The target is a DUF7344 domain-containing protein from Haladaptatus, possibly just one domain of it. Its site is a mostly helical surface, faced here by a 72-residue minibinder.

Target sequence: MFEILAEPRRRFVLSHLHERSKPIAIADLIREISADQHELAKNEVPEGMLKQETITFHHCHLPKLEGANLVTINADRNTVMATETLQSIEQFLAIAAEIEQ

Starting binder: SRMKAAARELAKRFLDSGEVLPHKELRREVVKFMKENGILSEDADADDPFDPELNAIFDAFMDEFEKALESL

Backbone model:
């Protein structure tokens, strides 16, 4: 848990999923996180950045989040959503965001 | 280190190709690559999710792989 939340990008993912009541397409989530991380509009995220983030997200971030039972992945629909475990740690997400400031 | 250099090489390959693999297939490719680079025993079974030594080495490699993706 602590190592998982040390990475800011994984915390951004969890915060975005916490705000949603429905599964989100993984490609859409990657674009949102990329835009938010770099302070860009969604349509302004460079294609090269999306390529790099897509590789990192699918190969590194999602497996770690799923392994910690923080997200559920629907491979058939290529979507992801928050688990009940994520709902339980909302306070820690808020605290971690304050520490980074 | 040999792990850092290998992880960087593999990261370059994925960035160049743009290939995205399901996690199980990625694990197989990473384990295969680690064997080829002398990082992991040829006897290691990529499909065994309960091997603690393999999992520790895999996690360490993936941490270096992630760092390499961010630096390239």
């Amino acid at each position: 848990m602590f190592e998982i939340l040390a990475e800011p990008r994984r915390r951004f993912v969890l915060s975005h999923l916490h705000e949603r009541s429905k599964p989100i397409a993984i490609a859409d989530l990657i674009r949102e996180i990329s835009a938010d991380q770099h302070e860009l509009a969604k349509n302004e995220v460079p294609e090269g950045m999306l390529k790099q983030e897509t590789i990192t997200f699918h190969h590194c971030h999602l497996p770690k989040l799923e392994g910690a039972n923080l997200v559920t992945i629907n491979a058939d629909r290529n979507t992801v959503m928050a688990t009940e475990t994520l709902q339980s740690i909302e306070q820690f997400l808020a605290i971690a965001a304050e520490i980074e400031q | 280190s040999r792990m850092k250099a290998a992880a960087r090489e593999l990261a370059k390959r994925f960035l160049d190709s743009g290939e995205v693999l399901p996690h199980k297939e990625l694990r197989r490719e990473v384990v295969k690559f680690m064997k080829e680079n002398g990082i992991l025993s040829e006897d290691a079974d990529a499909d065994d999710p309960f091997d603690p030594e393999l999992n520790a080495i895999f996690d360490a490699f993936m941490d270096e792989f992630e760092k390499a993706l961010e630096s390239l």

All structures and outcomes here are computed, and none has been tested experimentally. Each design is made from the best so far, called the template, and compared with it. Changed residues are the binder's, and the residues they touch are the target's.

Phe14 rests on His59 and loop residue Val20 on His58. What do Phe14 to Met and Val20 to Ala do to affinity? They lower predicted affinity, and no reliable binding arrangement emerges. Smaller side chains may cover the histidines less well.

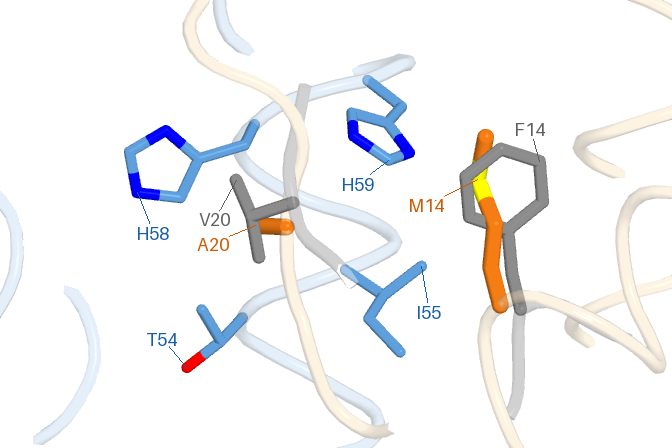
Val20 to Ala and Phe14 to Met near target His58 and His59, with old side chains gray, new ones orange and target residues blue. Throughout, dashed lines are the polar contacts of just the one model drawn; the text goes by what most predictions agree on, which may be fewer bonds.

Leu26 touches His59, while binder Glu66 forms salt bridges with Arg10 and Lys64. Is Leu26 to Gly with Glu66 to Asp a gain, a loss or neutral? A predicted loss, with the binder's placement uncertain. Glycine removes a packing side chain and can loosen a helix, and aspartate has less reach.

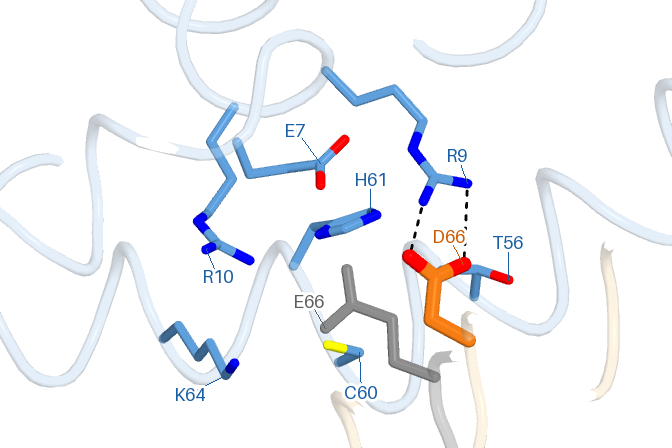
Binder Glu66 to Asp near target Glu7, Arg10 and Lys64.

Leu15 contacts Lys51 and Gln52, and Leu69 contacts Gln52, Ile55 and Thr56. Would Leu15 to Arg with Leu69 to Ile disrupt binding? Yes, predicted binding weakens, and no convincing complex forms. Charge near Lys51 or altered branching at 69 could be responsible.

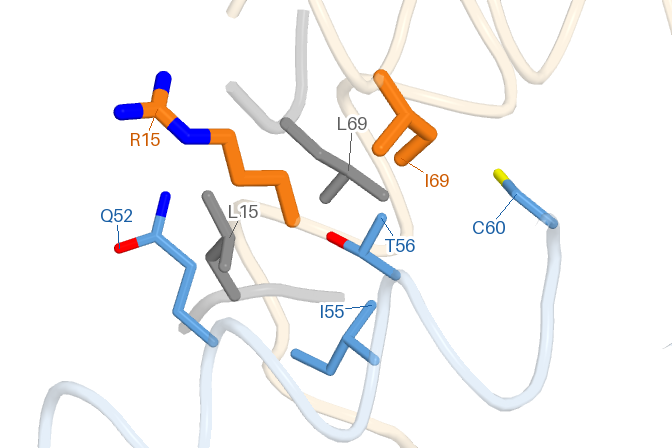
Leu69 to Ile and Leu15 to Arg near target Gln52, Ile55 and Thr56.

Leu21 makes a backbone hydrogen bond to His59, and Asp63 a salt bridge to Lys64. What do Leu21 to Val and Asp63 to Asn do to affinity? They raise predicted affinity greatly, and this design becomes the template. Val21 keeps the bond and adds packing on His59, while Asn63 hydrogen-bonds to Lys64. Binder His23 trades Pro63 for target Glu66 and Ile73, suggesting a better seating that either change could cause.

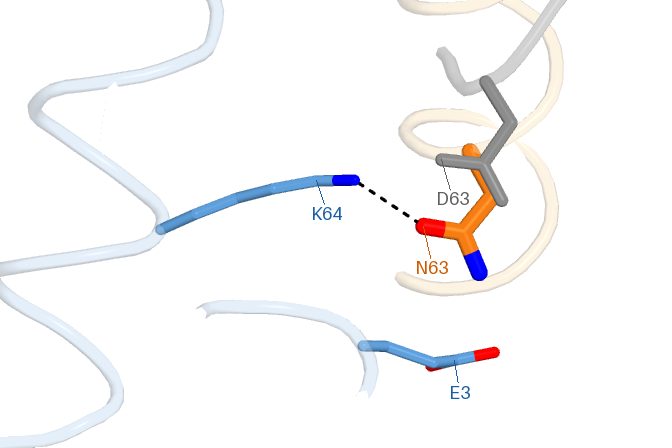
Asp63 to Asn near target Glu3 and Lys64.

Glu19 grazes Ile55 and His59, while Lys24 touches Ala75 and pairs with Asp76. Is Glu19 to Leu with Lys24 to Phe a gain, a loss or neutral? A large predicted loss. Leu19 remains peripheral and Phe24 finds no lasting partner, so the missing salt bridge is a plausible cause.

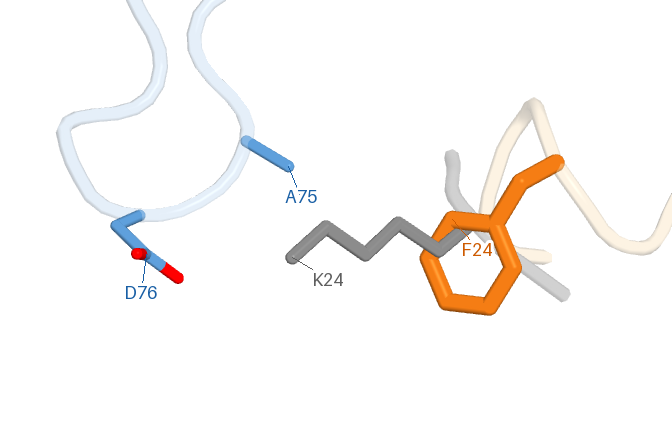
Lys24 to Phe near target Ala75 and Asp76.

Lys4 has no regular partner, Val20 touches His58, Phe65 now touches His59, and Glu70 lies near the similarly charged Glu7. Would Lys4 to Glu, Val20 to Ile, Phe65 to Leu and Glu70 to Asp together disrupt binding? No, they enhance predicted binding and carry forward in the template. Ile20 also reaches Thr54 and Ile55, Leu65 meets Cys60, and Asp70 pairs with Arg9, while Glu4 stays unengaged. Broader packing and the salt bridge may both help.

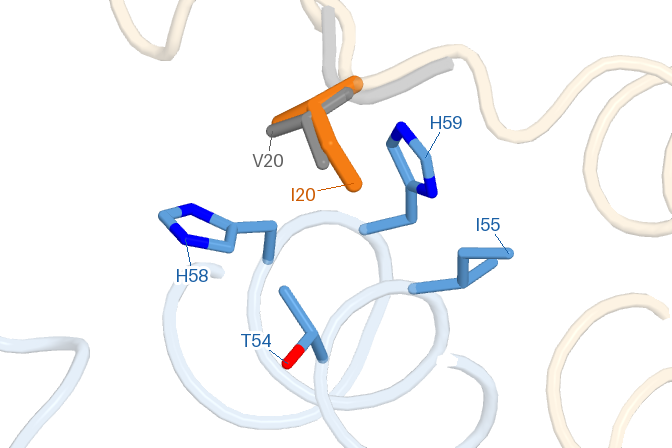
Val20 to Ile near target Thr54, Ile55, His58 and His59.

Phe14 lies against His59, and Leu72 only brushes Gln52. What do Phe14 to Thr and Leu72 to Phe do to affinity? They lower predicted affinity sharply, leaving no dependable placement. Threonine may be too small and polar to cover His59.

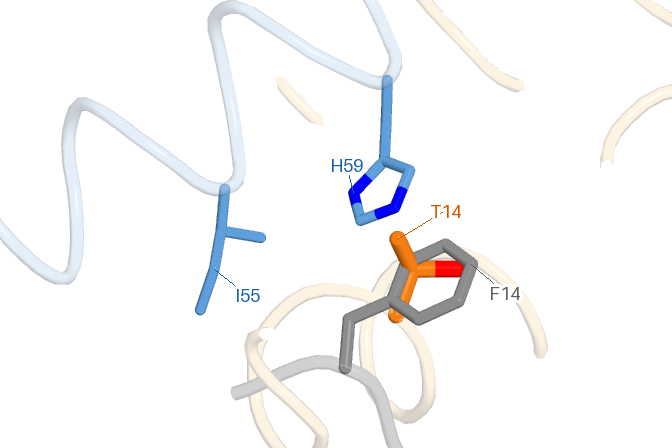
Phe14 to Thr near target Ile55 and His59, overlaid on the template's pose.

Leu69 sits on Ile55 and Thr56, and Asp70 pairs with Arg9. Is Leu69 to Trp with Asp70 to Gln a gain, a loss or neutral? A large predicted loss. Trp69 spreads onto His59 and Cys60, but the backbone bond to Gln52, the Arg9 bridge and Val21's packing on His59 disappear. The bulky ring may crowd the site.

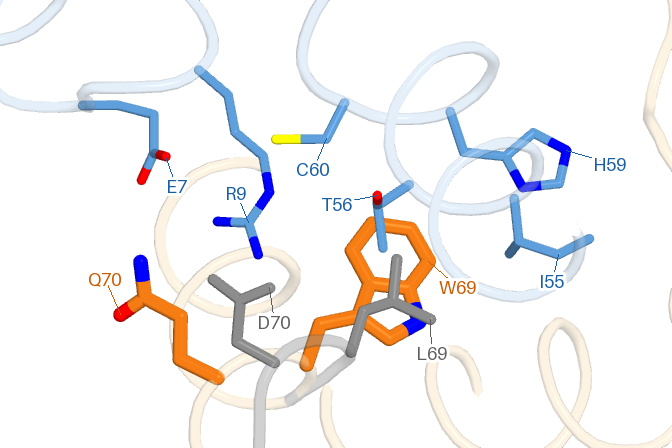
Leu69 to Trp and Asp70 to Gln near target Arg9, Ile55, Thr56 and His59.

Val21 holds His59, His23 contacts target Glu66 and Ile73, and Met3 and Ala44 lack regular partners. Would Met3 to Ile, Val21 to Ser, His23 to Ala and Ala44 to Glu disrupt binding? Yes, severely in the prediction. Ser21 keeps only the backbone bond, and the other three make no lasting contact. The loss of side-chain contacts at 21 and 23 probably matters.

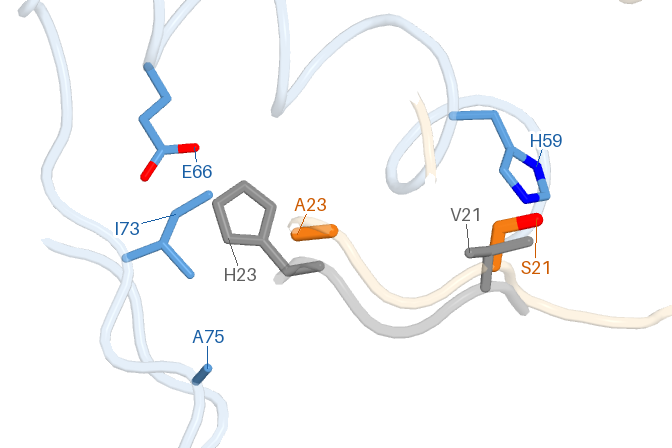
Val21 to Ser and His23 to Ala near target His59, Glu66 and Ile73.

Asn63 bonds to Lys64, and Leu69 covers Ile55 and Thr56. What do Asn63 to Arg and Leu69 to Asn do to affinity? They lower predicted affinity greatly. Arg63 loses Lys64, perhaps through repulsion. Asn69 hydrogen-bonds to Arg9, Thr56 and His61, but Ile20 and Val21 lose packing, which the new bonds apparently cannot repay.

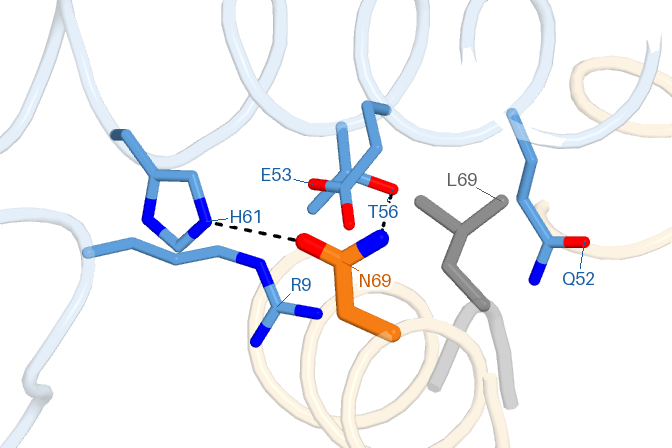
Leu69 to Asn near target Arg9, Thr56 and His61, with the old binder overlaid on the new pose.

Gly18 skims Lys51 and Ile55, and Ile20 spans Thr54, Ile55 and His58. Is Gly18 to Gln with Ile20 to Gln a gain, a loss or neutral? A large predicted loss, without a trustworthy complex. Position 20 may need a nonpolar side chain, or the loop may need glycine's flexibility.

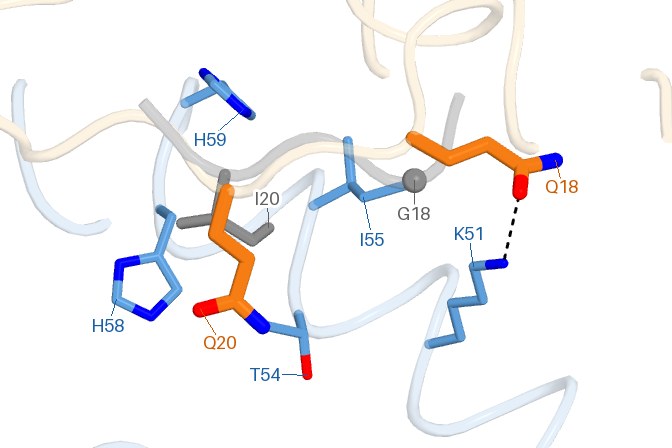
Ile20 to Gln and Gly18 to Gln near target Lys51, Thr54, Ile55 and His58.

Phe14 touches His59, and Leu15 now touches Gln52 and Ile55. Would Phe14 to Met with Leu15 to Ile disrupt binding? No, predicted binding looks about the same, and the template stays. Met14 retains His59 and Ile15 retains Ile55. This casts suspicion on Ala20 in the earlier Met14 design, although the templates differ.

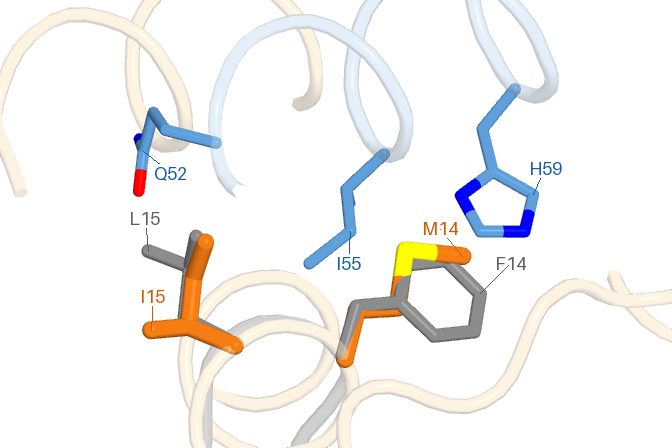
Leu15 to Ile and Phe14 to Met near target Gln52, Ile55 and His59.

His23 contacts target Glu66 and Ile73, while the binder's own Glu66 pairs with Arg10 and Lys64 close to Glu7. What do His23 to Leu and Glu66 to Gln do to affinity? They raise predicted affinity, giving a new template. Leu23 lies against Pro63 and target Glu66, and Gln66 hydrogen-bonds to Glu7 and Arg10. Nonpolar packing and relief of charge repulsion may outweigh the lost salt bridges.

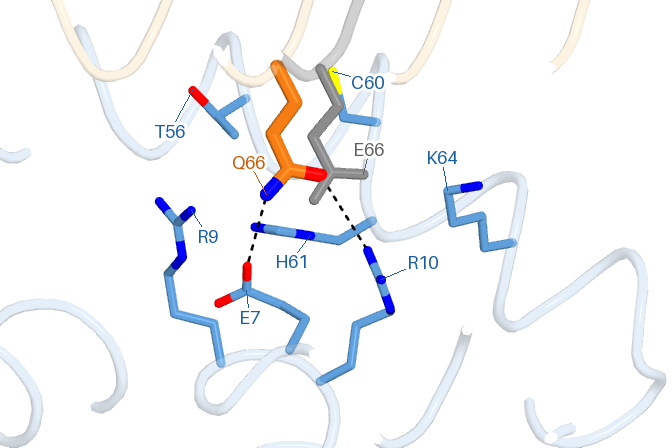
Binder Glu66 to Gln near target Glu7, Arg10 and Lys64.

Ile20 covers Thr54, Ile55 and His58, and Val21 holds His59. Is Ile20 to Ser with Val21 to Gly a gain, a loss or neutral? A large predicted loss, with no credible placement. The loop probably loses too much nonpolar surface.

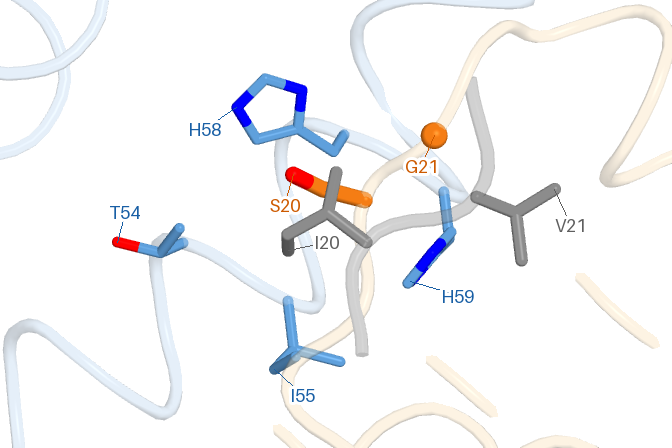
Ile20 to Ser and Val21 to Gly near target Ile55, His58 and His59, overlaid on the template's pose.

Ile20 spans Thr54, Ile55 and His58, Asn63 bonds to Lys64, Gln66 to Glu7 and Arg10, and Asp70 pairs with Arg9. Would Ile20 to Val, Asn63 to Asp, Gln66 to Glu and Asp70 to Glu disrupt binding? Yes, predicted binding falls steeply. All three acids form salt bridges, but binder Glu66 and Glu70 sit near Glu7, and Val20 reaches only His58. Repulsion and thinner packing are likely costs.

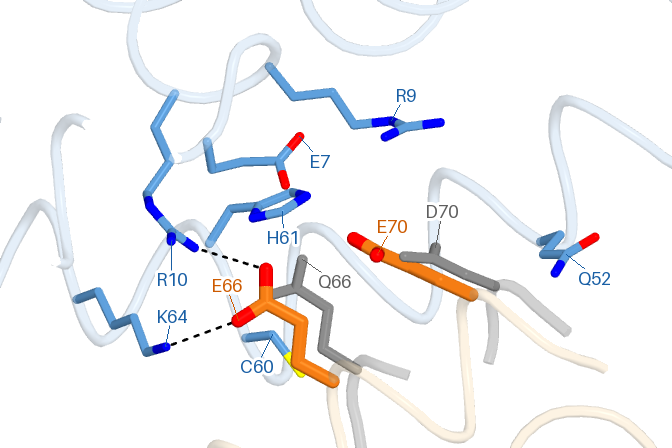
Gln66 to Glu and Asp70 to Glu near target Glu7, Arg9, Arg10 and Lys64.

Leu26 rests on His59 and Pro63, and Gln66 links Glu7 and Arg10. What do Leu26 to Met and Gln66 to Ser do to affinity? They lower predicted affinity sharply, and the binder's position becomes uncertain. Serine may be too short to link both, or methionine may fit poorly.

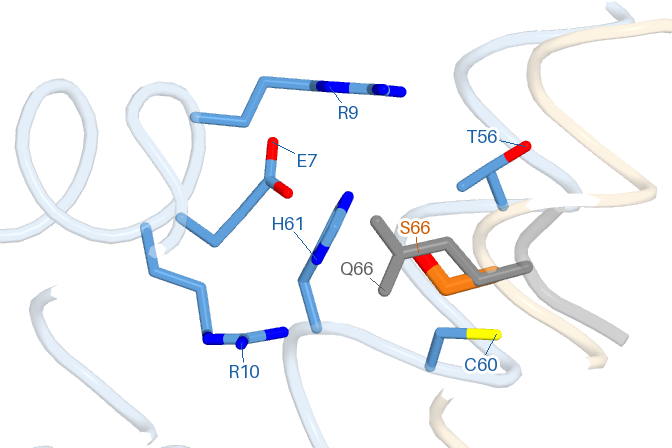
Gln66 to Ser near target Glu7 and Arg10.

The best design is the template that gained Leu23 and Gln66, predicted to bind far better than the start, with a confidently modelled interface.

Final binder: SRMEAAARELAKRFLDSGEIVPLKELRREVVKFMKENGILSEDADADDPFDPELNAIFDAFMNELQKALDSL

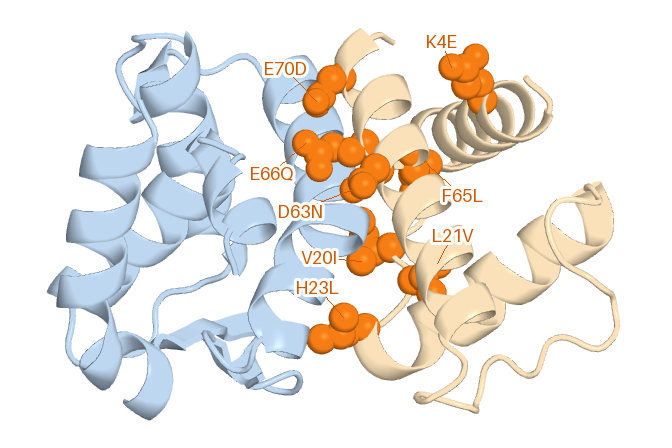
The final complex, with the target pale blue, the binder pale orange and side chains differing from the start as orange spheres.

Since changes always come in groups, individual preferences are inferences. The predictions favor nonpolar coverage of the target from Gln52 to Pro63, especially Ile55 and His59. On the binder, this means Phe or Met at 14, Leu or Ile at 15, Ile20, Val21 with its backbone bond to His59, and Leu at 23, 26, 65 and 69. At the charged edge, they favor neutral amides, Asn63 for Lys64 and Gln66 for Glu7 and Arg10, plus Asp70 for Arg9. They argue against small or polar residues at 20 and 21, replacing Leu26 or Leu69, trading Lys24 for an aromatic ring, and clustering acids near target Glu7.